# Mutating a nanobody against ribosomal protein uS15

The starting design is a 126-residue nanobody (VHH), modelled against a mostly helical surface of bacterial small ribosomal subunit protein uS15.

Target: MLTKRKKQNEIQKGQRHDTDTGSPEVQVAVLTRRIEELSAHLDKNRKDKHSRRGLLGLVADRRKHLKYLETTNKRQYSTLIKKLGLKK

Starting design: EVQLQASGGGLVQAGGSLRLSCAASGRTYDIYGIAWFRQAPGKEREFVTAIRWISGRTSYTDSVKGRFTISRDNAKNTVYLEMNSLKPEDTAVYYCATTDPENPIISRRSDEYAYWGQGTQVTVSS

A model of the two together, with the target as the first chain:
């Protein structure tokens, strides 16, 4: 029988590996959309330093999930790259 | 490293049309959008149009709105610039560019772009 504390630890372990509890390909899609939205915002609001730092974080997170997917599931990686219009 | 190759330039009479291509290769997952700039003799490089990679959202400088259309081929890492109703004022070397992947701001400013293709000459005779 799992305790509440043990269950929360397993959830946090999953969150350490996946942002927002989804698979790496889902997380990449979400991050790609967020990057585009924040990029559009920053084009109109170039002095918003908080958003610019946020953009850097989103880019880093997206690269991390892409790297993870590339090393763990090349088939899904290739499919995702084609779907997003990206190419290795 | 992302590499860009612009092509499709040429000589055309006023009122004519050309289609430019910008083919991306290398580490293309670092592309968040492609912009076209142009530089006429004796002038500074100026923004023409841009397209965001995923949303397909576009922007145009005022002088080309309604005449130029930027698009992206989803099956290829290629962006097209269809230029219609060309005027002598459109004569320039046309460049395609993409951002620094660490700072992917798709803007009208050339200093936001880190990777540039070689230019392609467009000449519009009167």
């Amino acid at each position: 029988m799992l305790t509440k504390r043990k269950k929360q630890n397993e959830i946090q372990k999953g969150q350490r590996h996946d942002t927002d509890t989804g698979s790496p390909e889902v997380q990449v899609a979400v991050l790609t959309r967020r990057i585009e939205e924040l990029s559009a915002h920053l084009d109109k609001n170039r002095k918003d330093k908080h958003s610019r730092r946020g953009l850097l974080g989103l880019v880093a997170d997206r690269r991390k999930h892409l790297k993870y997917l590339e090393t763990t599931n090349k088939r899904q990686y290739s499919t995702l790259i084609k779907k997003l219009g990206l190419k290795k | 490293e992302v590499q860009l190759q612009a092509s499709g330039g040429g000589l055309v009479q006023a009122g004519g049309s050309l289609r430019l291509s910008c083919a991306a290769s290398g580490r293309t997952y670092d592309i968040y959008g492609i912009a076209w700039f142009r530089q006429a003799p004796g002038k500074e490089r100026e923004f023409v149009t841009a397209i965001r990679w995923i949303s397909g959202r576009t922007s145009y400088t005022d002088s080309v709105k309604g005449r130029f259309t930027i698009s992206r081929d989803n099956a290829k890492n290629t962006v097209y610039l269809e230029m219609n109703s060309l005027k002598p004022e459109d004569t320039a070397v046309y460049y395609c560019a993409t951002t620094d992947p660490e700072n992917p701001i798709i803007s009208r400013r050339s200093d936001e772009y880190a990777y540039w293709g070689q230019g392609t000459q467009v000449t519009v005779s009167s």

Numbering is sequential along each chain and follows no antibody scheme. Every structure and outcome here comes from a prediction, and none from an experiment.

In CDR1, Y29 lies against target L66, I81 and L86, Y32 rests on target I35 and R62, and D30 pairs with target R63. CDR2 hydrogen-bonds to target E36 and S39. In CDR3, P104 and I105 cover a hydrophobic patch formed by target L42, L55 and V59, while E102 and E112 make salt bridges to target R63 and R46, respectively.

## Variant 1: D30L

Flag on D30L: possible affinity gain over the starting design. Binder D30 gives up its salt bridge to target R63, and the leucine finds no stable partner. Binder T28 and N77 also lose contacts with target K87. These losses do not explain the improvement. D30L is carried forward.

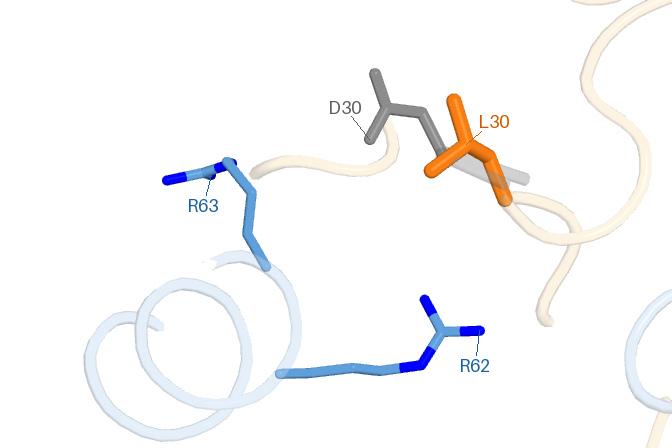
D30L beside target R62 and R63, with the old side chain gray, the new one orange and target residues blue. In every panel, a dashed line is a polar contact in that particular model; some don't hold up in repeat predictions, and the text doesn't count them.

## Variant 2: R52K/I54P/N103T/R108Y

According to the structural model, R52K/I54P/N103T/R108Y sharply decreases binding relative to the best design so far. Beforehand, binder R52 hydrogen-bonds to target S39, the I54 backbone to target E36, and N103 to the target's own R52; binder R108 has no lasting contact. The variant cannot be placed reliably. Proline lacks a backbone NH and may break the bond to target E36, but no mutation is isolated.

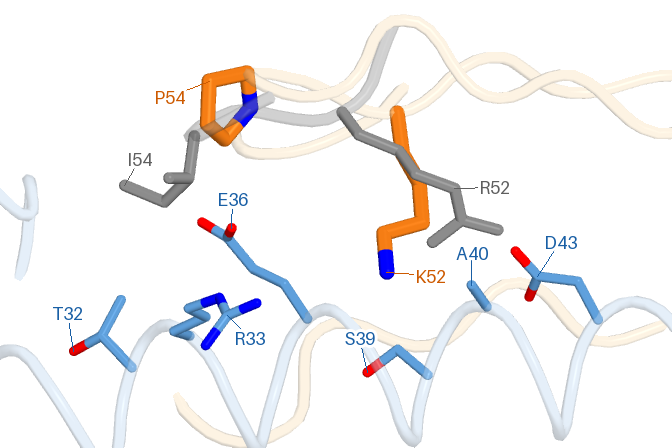
R52K and I54P near target T32, E36, S39 and A40.

## Variant 3: Y29E/I54Y/I105L/E112G

Computed against the best design so far, Y29E/I54Y/I105L/E112G is positive for binding. Binder E29 keeps the backbone bond to target R62 and adds a hydrogen bond to target Y77. The larger Y54 spreads across target T32, E36 and L84 and hydrogen-bonds to target R62. L105 stays on target L42 and L55, while G112 drops the salt bridge to target R46.

Elsewhere, binder R27 gains a salt bridge to target E70, and binder N103 and P104 each lose a hydrogen bond. The credit cannot be divided, and all four mutations are carried forward.

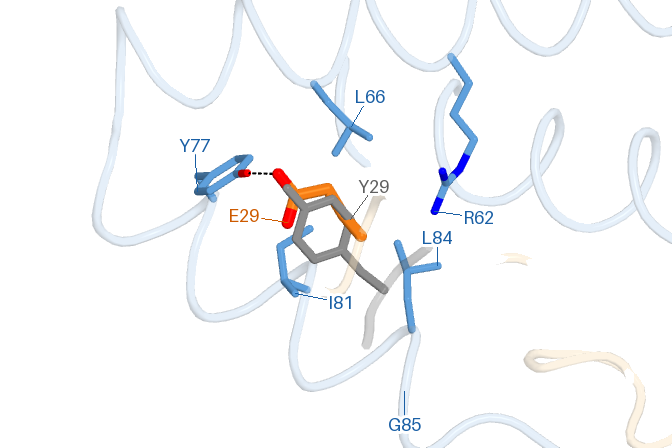
Y29E among target R62, L66, Y77 and I81.

## Variant 4: Y32Q/N103I

Flag on Y32Q/N103I: possible large affinity loss against the best design so far. Binder Q32 still touches target I35 but loses the tyrosine's packing and hydrogen bond with target R62. I103 only grazes target R52 and L56, whereas N103 rests on the latter. Binder Y54 also loses its bond to target R62, so weaker support around that arginine is a plausible cause.

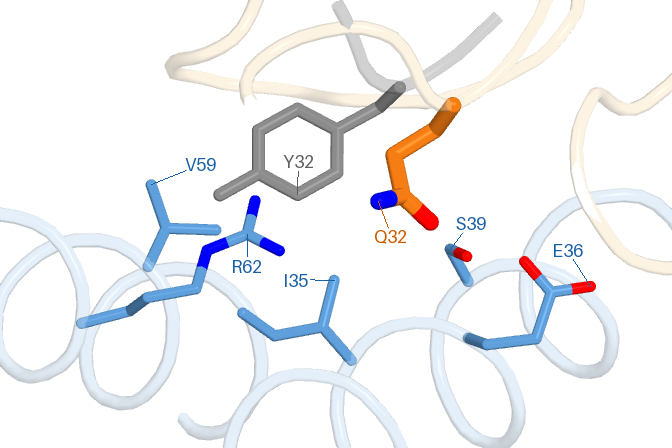
Y32Q with target I35, V59 and R62.

## Variant 5: L105N

The model has L105N binding far more weakly than the best design so far. Binder L105 sits against target S39, L42 and L55; with asparagine, no dependable pose emerges. The two side chains are similar in size, which suggests that the trouble is a polar amide facing the target's leucines.

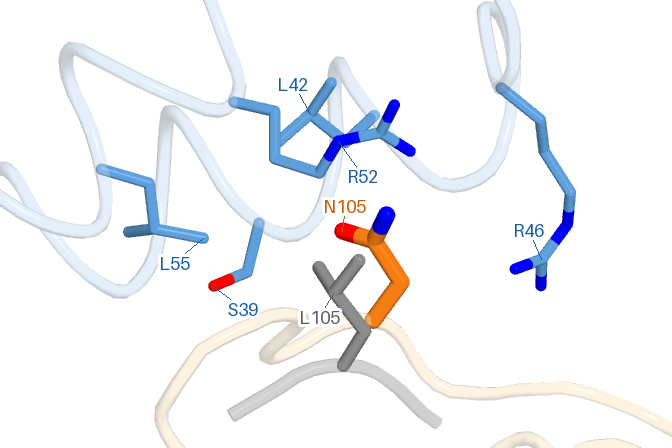
L105N facing target S39, L42 and L55.

## Variant 6: P104L

Computed against the best design so far, P104L is strongly negative for binding. Binder P104 lies on target L55 and V59, and the leucine variant has no convincing placement. Hydrophobicity alone seems insufficient: proline's compact ring may both fit this patch and hold CDR3 in shape.

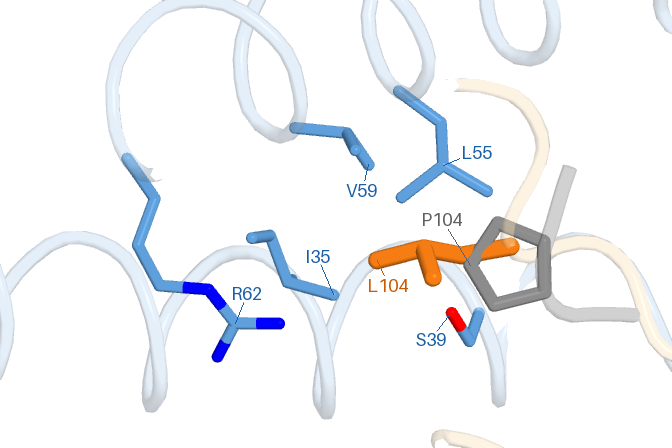
P104L next to target L55 and V59.

## Variant 7: E29F

Flag on E29F: possible steep drop in affinity from the best design so far. Binder E29 touches target L66 and I81 and hydrogen-bonds to target Y77. With phenylalanine, the pose becomes uncertain. Since the starting tyrosine fits here, the missing polar tip is a likelier cause than the ring, although that tyrosine sits in a different background.

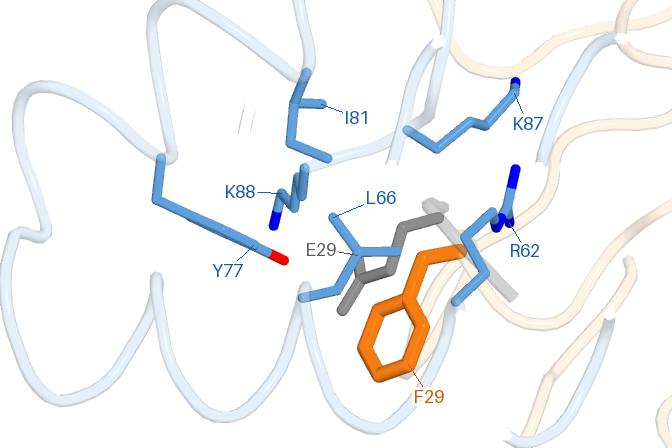
E29F among target R62, L66, Y77 and I81.

## Variant 8: E29K/R52N/E102V/N103A

According to the model, E29K/R52N/E102V/N103A greatly decreases binding compared with the best design so far. The old side chains supply a hydrogen bond to target Y77, salt bridges to target D43 and R63, and contact with target L56. No reliable complex is predicted. Reversing the charge at binder position 29, near target R62, may contribute, but the other mutations cloud that reading.

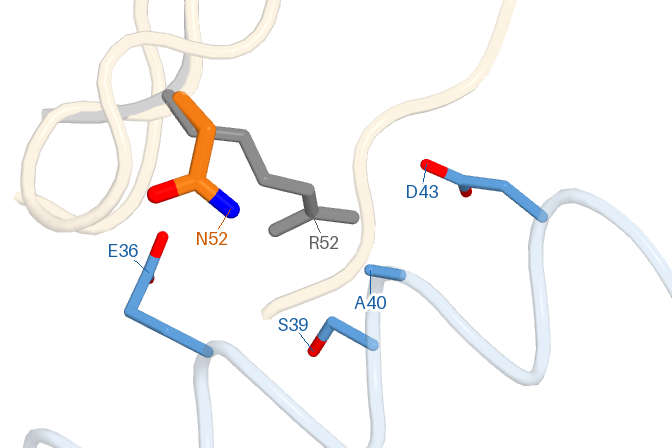
R52N overlaid on the earlier design's pose, with target E36, S39, A40 and D43.

## Variant 9: Y54L

The computed outcome for Y54L is strongly negative for binding, relative to the best design so far. Binder Y54 spans target T32, E36 and L84 and bonds to target R62; leucine retains only target E36. Neighbouring binder S55 also loses its backbone bond to that glutamate. A broad ring apparently bridges this site better than a short, branched chain.

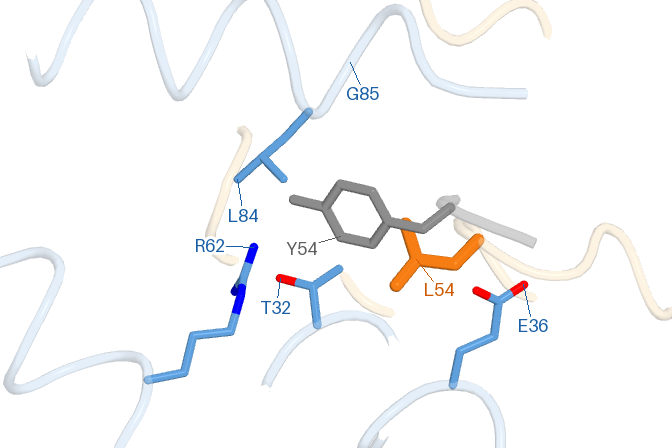
Y54L with target T32, E36, R62 and L84.

## Variant 10: Y32R/Y54F/R57Y/P101L

Flag on Y32R/Y54F/R57Y/P101L: possible major affinity loss. In the best design so far, both tyrosines hydrogen-bond to target R62, R57 rests on target A40, and P101 skims target V59 and R63. The variant has no trustworthy pose. An arginine at binder position 32 could repel target R62, though it is not tested alone.

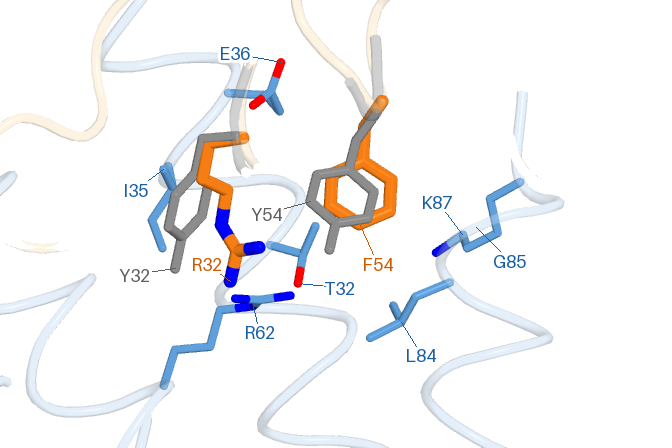
Y54F and Y32R overlaid on the earlier design's pose, near target I35, E36 and R62.

## Variant 11: S55R/N103F

The structural model puts S55R/N103F far below the best design so far for binding. Binder S55 holds target E36 through backbone and side-chain hydrogen bonds, and N103 lies against target L56. Both replacements are much bulkier and may crowd the interface, but the new pose is too uncertain to show it.

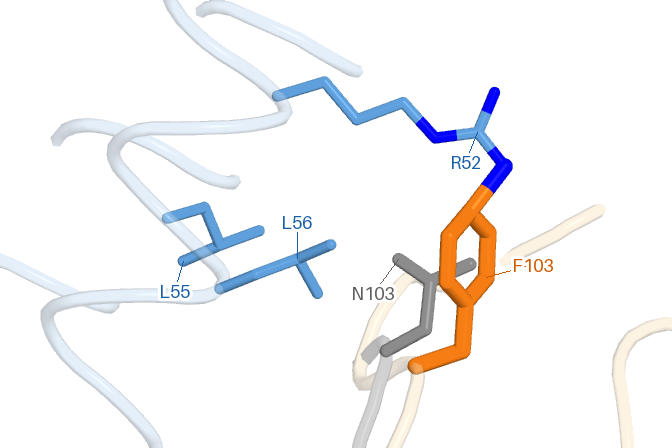
N103F beside target R52, L55 and L56.

## Variant 12: W53I/E102A

Computed against the best design so far, W53I/E102A comes out positive for binding. Binder position 53 has no persistent contact before or after. A102 gives up the salt bridge to target R63 and only brushes target L56 and V59.

Binder Y32 gains contact with target V59, and N74 with target G85, while E29 leaves target L66 and binder S55 and R72 each lose a hydrogen bond. The loops may settle more comfortably, but the contacts give no clear explanation. Both mutations are carried forward.

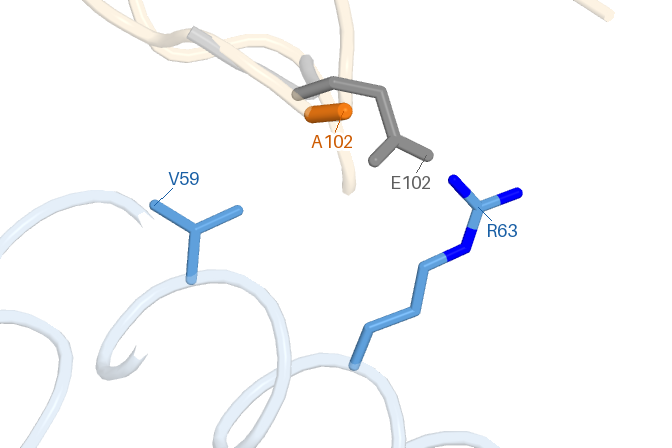
E102A near target V59 and R63.

## Variant 13: T99A

Flag on T99A: possible large affinity loss against the best design so far. Neither side chain has a steady hold on the target, yet the pose shifts. Despite some new contacts, binder R27 loses its salt bridge to target E70, L30 comes off target R63, and Y32 leaves target V59. T99 may support CDR3 from within the nanobody.

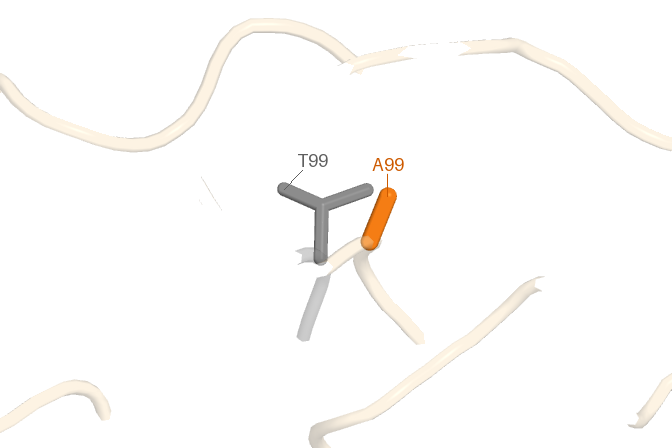
T99A, with no target residue near enough to draw.

## Variant 14: Y54F/A102D

According to the model, Y54F/A102D leaves binding about level with the best design so far. Binder F54 keeps the packing against target T32, E36, R62 and L84 but loses the hydrogen bond. D102 restores a salt bridge to target R63. Either both polar contacts matter little or their effects cancel. Neither mutation is kept.

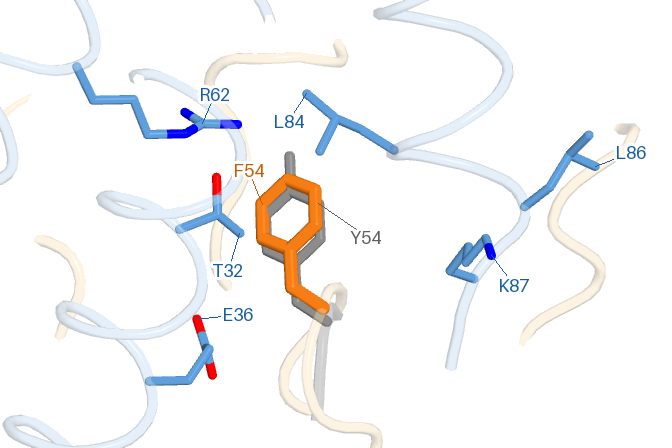
Y54F among target T32, E36, R62 and L84.

## Variant 15: S107N

Computed against the best design so far, S107N is essentially flat for binding. Neither serine nor asparagine makes a lasting target contact from this CDR3 position, consistent with a tolerated swap of small polar residues. S107 stays.

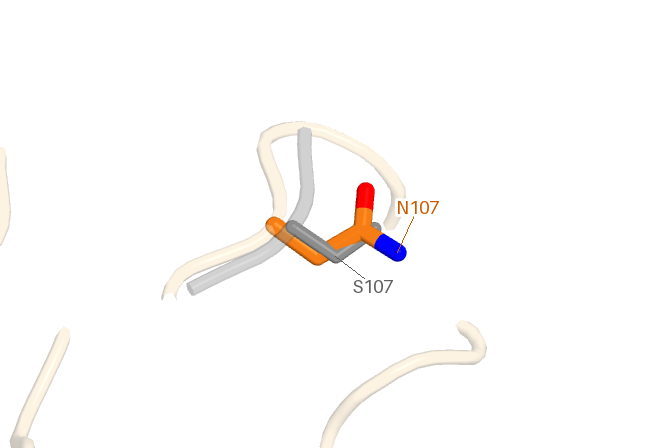
S107N, with no target residue within drawing range.

## Variant 16: S55R/L105H

Flag on S55R/L105H: possible severe affinity loss relative to the best design so far. The mutations replace the serine bonded to target E36 and the leucine lying on target S39, L42 and L55, and no clear pose results. Arginine could in principle pair with the glutamate but may be too long, while histidine may be too polar for the leucine patch.

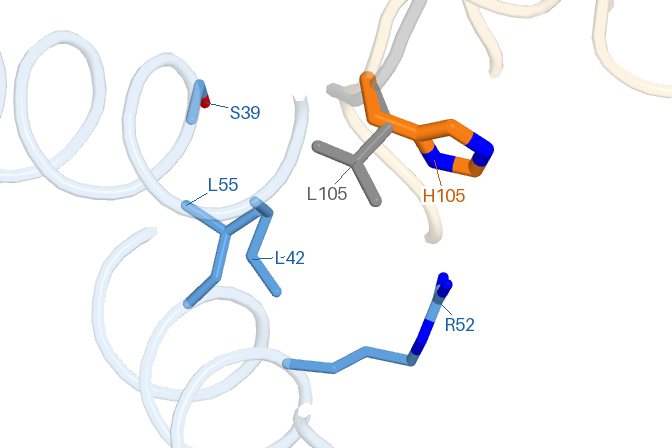
L105H overlaid on the earlier design's pose, with target S39, L42, R52 and L55.

## Variant 17: Y54F/S55I

In the model, Y54F/S55I greatly decreases binding from the best design so far. Binder F54 stays on target T32, E36 and L84 and gains a backbone bond to the glutamate, but loses target R62. I55 touches target E36 without serine's hydrogen bond. Binder Y32 and N103 also lose target V59 and L56, respectively. Because Y54F is tolerated alongside A102D, suspicion falls on S55I, without proof.

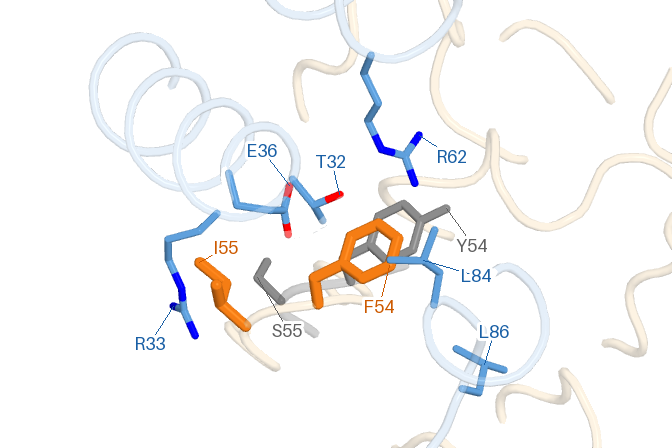
Y54F and S55I near target T32, E36, R62 and L84.

## Variant 18: L105R

Computed against the best design so far, L105R is strongly negative for binding. A long, charged side chain replaces the leucine on target S39, L42 and L55, and the binder can no longer be placed with confidence. As with asparagine and histidine, the likely problem is polarity against a hydrophobic surface; nearby target R52 may add repulsion.

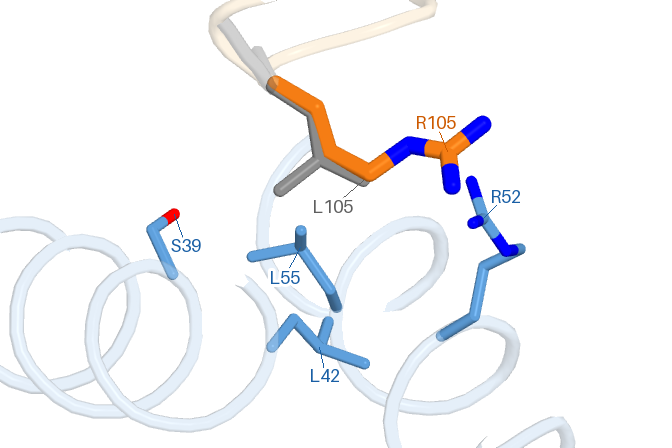
L105R overlaid on the earlier design's pose, beside target S39, L42, R52 and L55.

## Final design: Y29E/D30L/W53I/I54Y/E102A/I105L/E112G

The overall best is variant 12, which includes the mutations of variants 1 and 3. It is predicted to bind far better than the starting design, with a confidently modelled interface.

Final sequence: EVQLQASGGGLVQAGGSLRLSCAASGRTELIYGIAWFRQAPGKEREFVTAIRIYSGRTSYTDSVKGRFTISRDNAKNTVYLEMNSLKPEDTAVYYCATTDPANPLISRRSDGYAYWGQGTQVTVSS

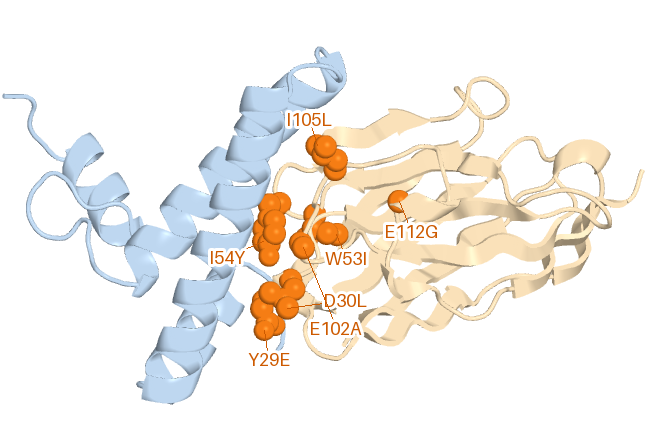
The final complex, with the target pale blue, the binder pale orange and side chains that differ from the start as orange spheres.

## What this target wants from a binder

In CDR3, the predictions favor proline at 104 and an aliphatic residue such as leucine at 105, together covering target L42, L55 and V59. They also favor keeping T99, although it has no steady target contact.

Around target R62, they favor aromatic rings: tyrosine at binder position 32 and tyrosine, or perhaps phenylalanine, at 54. Small, hydrogen-bonding S55 suits target E36, and E29 offers a polar partner to target Y77. Binder R27 and R52 add salt bridges to target E70 and E36. Salt bridges to target R63 and R46 appear dispensable.

The predictions argue against polar or charged residues at binder position 105, leucine at 54 or 104, and phenylalanine at 29. Replacing Y32 or enlarging S55 also looks unfavorable, though that evidence comes only from combined mutations.